# Side-chain changes in a minibinder against a Hyphomicrobium protein

The target was a primase-like DNA-binding domain-containing protein from Hyphomicrobium, or possibly one domain of it.

Target sequence: MGDKVEELGWQVATFAADRLHPDEYSCVGSSAVWEAYLAWCRERHAVPLAFAVFHNEFEKVAEAVGMKRRQVGAHVNYDGVRVESTVTA

Starting minibinder, 64 residues: SAREARRERLEYALAFYTGLHTLLVRFLEGWPGLSEEEREEQRRAIEELARKIEEARRQLAALA

The predicted pose of the binder on its target:
Amino acid sequence: MGDKVEELGWQVATFAADRLHPDEYSCVGSSAVWEAYLAWCRERHAVPLAFAVFHNEFEKVAEAVGMKRRQVGAHVNYDGVRVESTVTA
Amino acid sequence: SAREARRERLEYALAFYTGLHTLLVRFLEGWPGLSEEEREEQRRAIEELARKIEEARRQLAALA
């Protein structure tokens, strides 16, 4: 069944709906997005996707909503978005 | 100007939320394998996005 990727895409899109906010003057790195995703999964008592799987699905979401992707060395940054993290102490 | 900058931010936000809303609606309509709990979660997210879209539209209208 080759639909795992599509099923996983809805989860990542839901994460984006919950934690991402448009902010034309912000950017966020892929590691910060990953950490926010892990926190989101913990709050929902869900087992997170492997990083590579999450990243591939998140790239599709980013493209669909118009985040500008920039490769910065070994890291990826997304412009025009801020990520809501879990409670900070 | 501050008004023009605010309009641009609201237009960007509207496009962002609309894109995400469209994506989630397509997943909900196109993926029959979701459990009822998963469907309800997506419905809540879609409704929240709809509220954000309406708020952005309302603020843009106020800028006339």

Each effect described here rests on a model's appraisal of a predicted interface, so structures and outcomes were computed, not measured.

1. We begin with two changes in the binder's first helix, L20->P and F27->K. Computed binding went down sharply from the starting design. Binder L20 had rested against target A16 and V65, and binder F27 against target G9, W10 and A13. The mutant could not be placed reliably on the target. Proline tends to break helices, and lysine puts a charge where a ring lay, so either could have been responsible. The starting design stayed as the incumbent, the best so far.

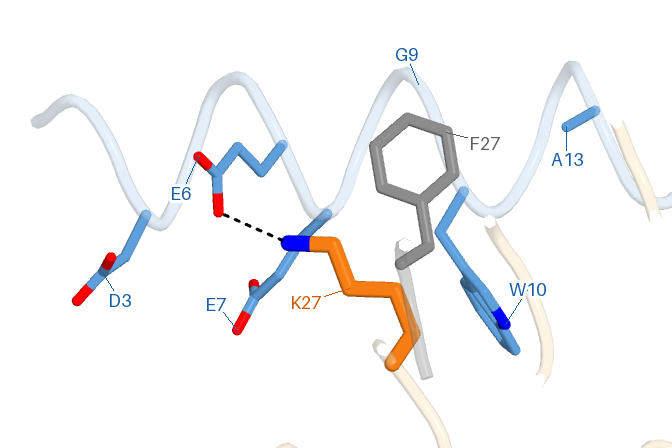
Binder F27->K is shown near target G9, W10 and A13, with the old side chain gray, the new one orange and target residues blue. In every panel, a dashed line is a polar contact in that particular model; only those that persist from model to model count as bonds in the text.

2. The next mutant carried E41->S in the second helix, and computed binding was about the same. The binder's glutamate had formed a salt bridge with target R44, whereas serine only grazed target T14. The bridge apparently contributed little, as is common for charge pairs exposed to water. The change was not kept.

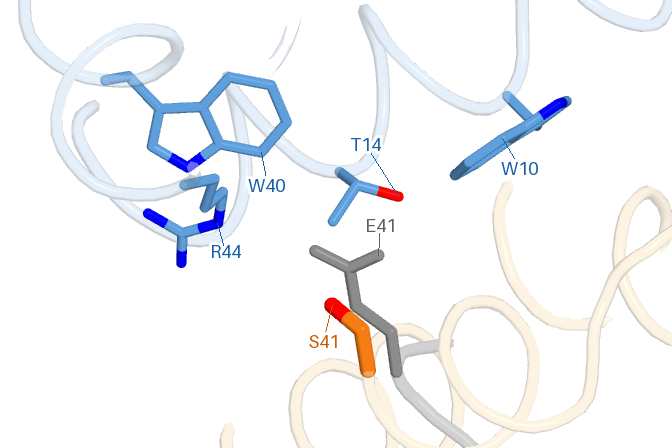
Binder E41->S is shown with target W10, T14, W40 and R44.

3. Back in the first helix, L23->V and F27->W together were predicted to weaken binding. Binder L23 had lain against target V61 and A64, but the shorter valine only brushed target A13 and A64. The new tryptophan retained target G9 and W10, reaching E6 while giving up A13. Lost nonpolar packing at either position could explain the result, and the incumbent stood.

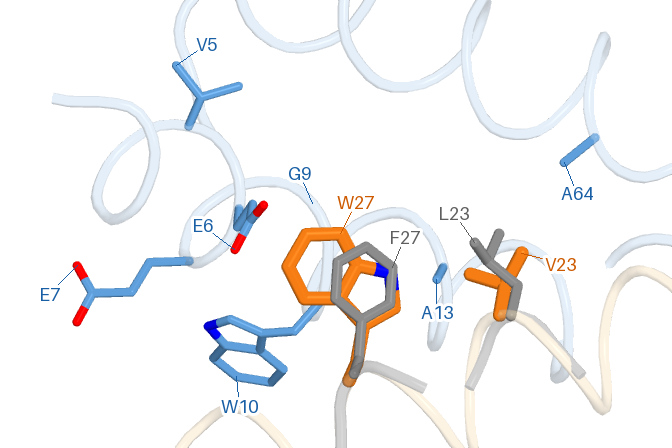
Binder F27->W and L23->V appear with target E6, G9, W10, A13 and A64.

4. Another first-helix pair, F16->W and F27->Y, was predicted to strengthen binding. Binder F16 had contacted target P22, V65, M67 and V81. Tryptophan kept them all and added target L20 and H21, while tyrosine preserved the old ring's contacts with target G9, W10 and A13. The wider reach of tryptophan is a plausible explanation, although neither change was tested alone. This mutant became the incumbent.

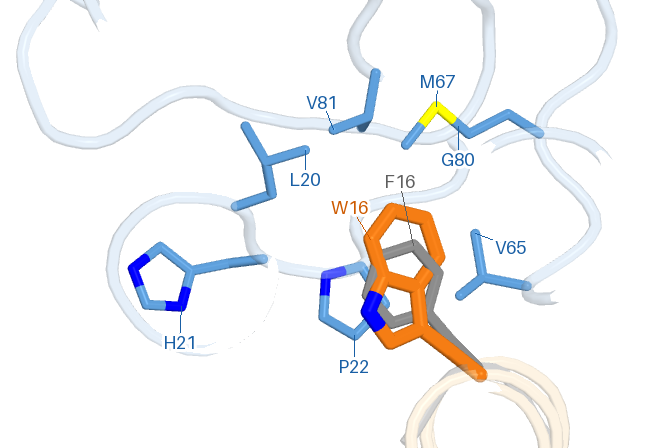
Binder F16->W is drawn among target L20, H21, P22, V65, M67 and V81.

5. With E8->L, early in the first helix, computed binding hardly moved. Both side chains made only glancing contact with target E24. You might expect a benefit from removing one of two neighbouring negative charges, but these were probably too loosely associated to matter. The binder kept E8.

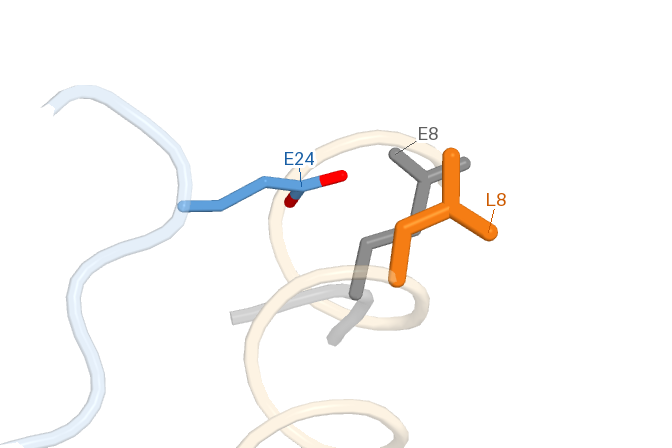
Binder E8->L is shown beside target E24.

6. Then came L20->Y in the first helix, which was predicted to impair binding severely. The binder's leucine had nestled against target A16, A17 and V65, and with tyrosine no dependable bound arrangement emerged. This nonpolar patch probably had no room for a larger ring with a polar tip. Leucine stayed.

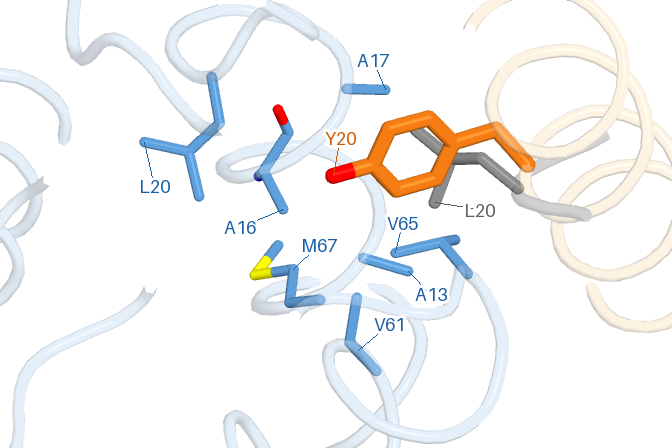
Binder L20->Y is drawn with target A13, A16, A17 and V65.

7. This mutant combined L23->E in the first helix with A45->S in the second, and computed binding went down. Binder position 23 traded contact with target V61 for A64. Position 45 went from skimming target A17 to skimming T14 and D18. A carboxylate is a poor partner for nonpolar side chains, which may explain the loss, though the serine could have contributed. Both changes were dropped.

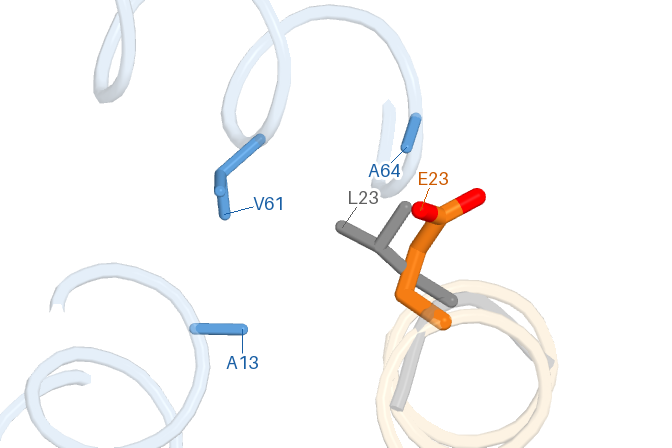
Binder L23->E appears with target A13, V61 and A64.

8. In the second helix, Q42->W was predicted to weaken binding. Old and new side chains both leaned on target W10, while binder E41 lost its contact with target T14. The bulky ring may have disturbed the local fit, but the contacts alone did not settle that. The incumbent was unchanged.

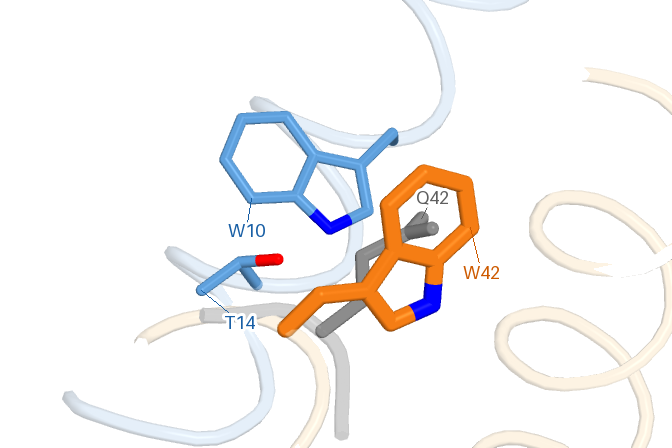
Binder Q42->W is shown with target W10 and T14.

9. Two aromatics arrived together, A5->Y in the first helix and E38->W in the second, and computed binding stayed level. Tyrosine settled against target Y25, which alanine had scarcely reached, and tryptophan met target W10 as glutamate had. The contact between binder E41 and target T14 disappeared again, here with no net cost. Extra aromatic surface brought no evident benefit, and neither change was retained.

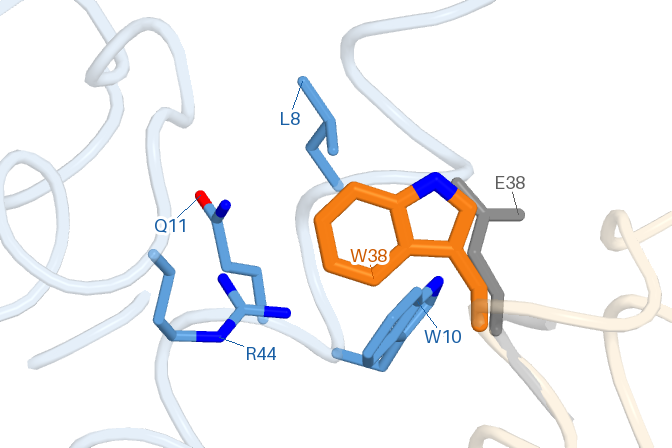
Binder E38->W is drawn with target L8, W10, Q11 and R44.

10. Computed binding went down with Y27->V, a lone change in the first helix. The binder's tyrosine had spanned target G9, W10 and A13, whereas valine reached only W10. Glycine and alanine leave a low, flat area on a helix, which a ring can probably cover better than a short, branched side chain. The incumbent kept its tyrosine.

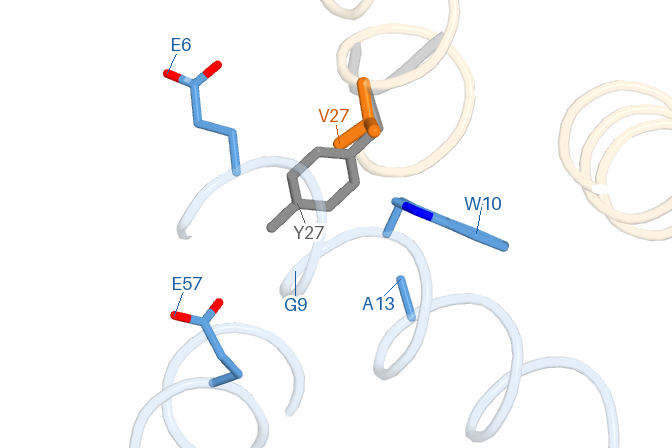
Binder Y27->V appears with target E6, G9, W10 and A13.

11. Pairing R9->E in the first helix with W31->L in the connecting loop was predicted to improve binding. Binder R9 had rested on target Y25, while glutamate only brushed target E24 and Y25. In the loop, tryptophan had contacted target E6, and leucine met target E7 and W10 instead. Binder Y27 also gained target E6. A smaller loop residue may have allowed a closer fit around target W10, but the charge reversal's share is unknown. Both changes entered the incumbent.

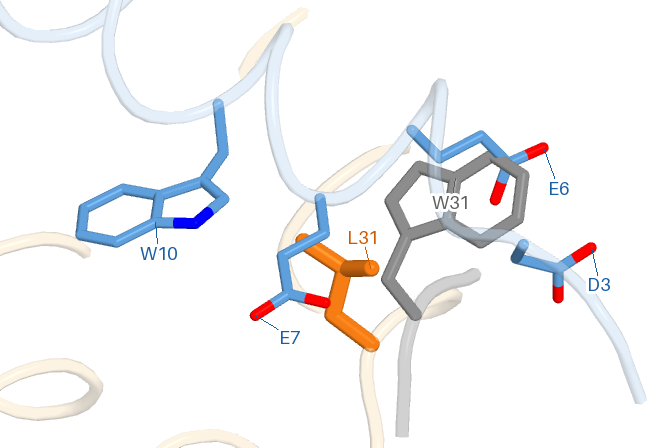
Binder W31->L is shown with target D3, E6, E7 and W10.

12. The change A13->L in the binder's first helix was predicted to impair binding. Alanine and leucine both touched target P22, so the extra bulk found no new partner. Binder E8 also ceased to lie near the like charge of target E24, which would not explain a loss. Crowding against the proline is a reasonable guess, and alanine was retained.

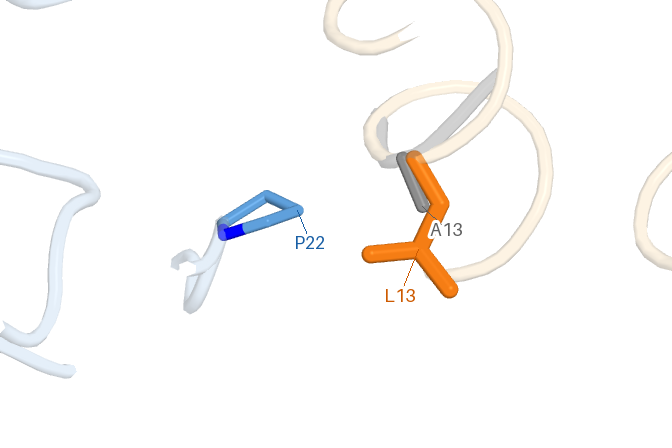
Binder A13->L is drawn beside target P22.

13. With Y17->L and Y27->I, both in the first helix, computed binding went down. Binder position 17 still met target P22, but isoleucine at 27 held only target G9 and W10, giving up E6 and A13. Elsewhere, binder L23 gained target A64, and binder Q42 formed a hydrogen bond to target W10. Binder L34 and E41 lost target W10 and T14, respectively. The result fitted a preference for a ring at 27, though Y17->L may also have mattered. The mutant was set aside.

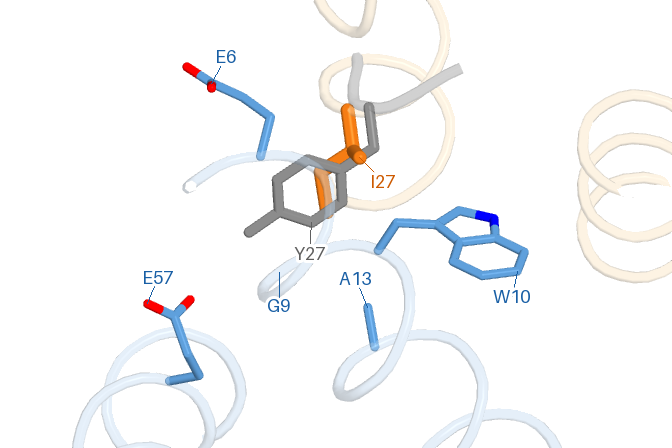
Binder Y27->I appears with target E6, G9, W10 and A13.

14. Returning to the second helix, Q42->I was predicted to strengthen binding. Isoleucine lay against target W10 just as glutamate had, so no new partner explained the gain. Recall that tryptophan here had lowered computed binding in an earlier incumbent. Taken together, the results suggested that this spot suited a side chain both nonpolar and compact. This mutant took over as the incumbent.

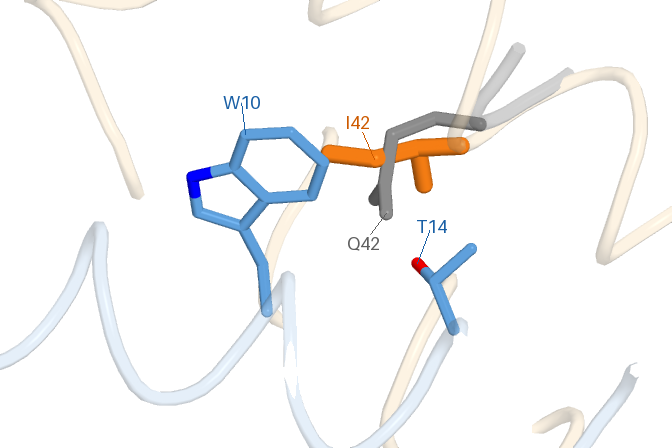
Binder Q42->I is shown with target W10 and T14.

15. Near the start of the first helix, A5->R left computed binding essentially unchanged. Alanine had made no lasting contact, and arginine only just reached target Y25, presumably too lightly to help. The incumbent remained.

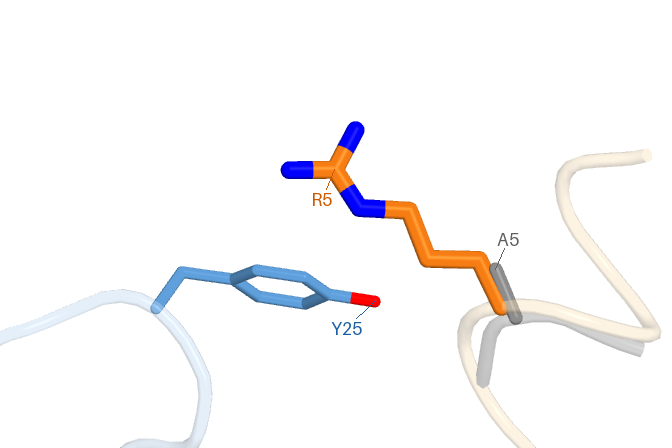
Binder A5->R is drawn beside target Y25.

16. When A5->R was combined with A64->D at the binder's tail, computed binding again held steady. This time the arginine and binder E9 both lay against target Y25, while neither tail residue engaged the target consistently. As with tyrosine at binder position 5, more contact with target Y25 seemed to offer little. Neither change was adopted.

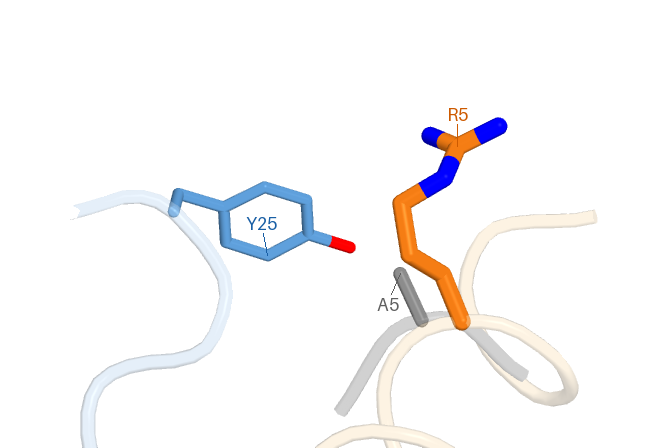
Binder A5->R, from the paired mutant, is shown with target Y25.

The best design overall was mutant 14, which carried R9->E, F16->W, F27->Y, W31->L and Q42->I. Its interface was modelled with confidence, and its predicted binding was far better than that of the starting design.

Final sequence: SAREARREELEYALAWYTGLHTLLVRYLEGLPGLSEEEREEIRRAIEELARKIEEARRQLAALA

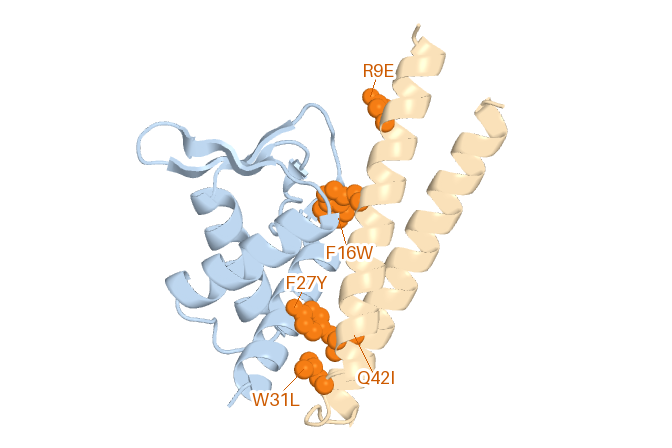
The whole final complex is shown with the target pale blue, the binder pale orange and the side chains that differ from the start as orange spheres.

So what did this target want from a binder? The predictions favored a largely nonpolar face along the first helix. At one end, binder Y12, A13, W16 and Y17 gathered around target P22, with Y12 also hydrogen bonding to the backbone of target G80. There, position 13 did better small, and position 16 accommodated a large aromatic. In the middle, binder L20, L23 and L24 covered the target's alanines and valines. Further along, the predictions favored a tyrosine-sized ring at binder position 27, lying across target G9, W10 and A13. Binder L31, L34, E38, E41 and I42 completed the surround of target W10, with the clearest evidence for a compact nonpolar residue at 42.

The predictions argued against tyrosine at binder position 20, leucine at 13, valine at 27 and tryptophan at 42. Proline at 20, valine or glutamate at 23, and lysine, tryptophan or isoleucine at 27 also looked unfavorable, though each was seen only alongside another change. The changes tried at binder positions 5, 8, 38, 41 and 64 made little difference. Overall, the predictions favored side chains sized to fit the nonpolar surface running from target P22 to W10.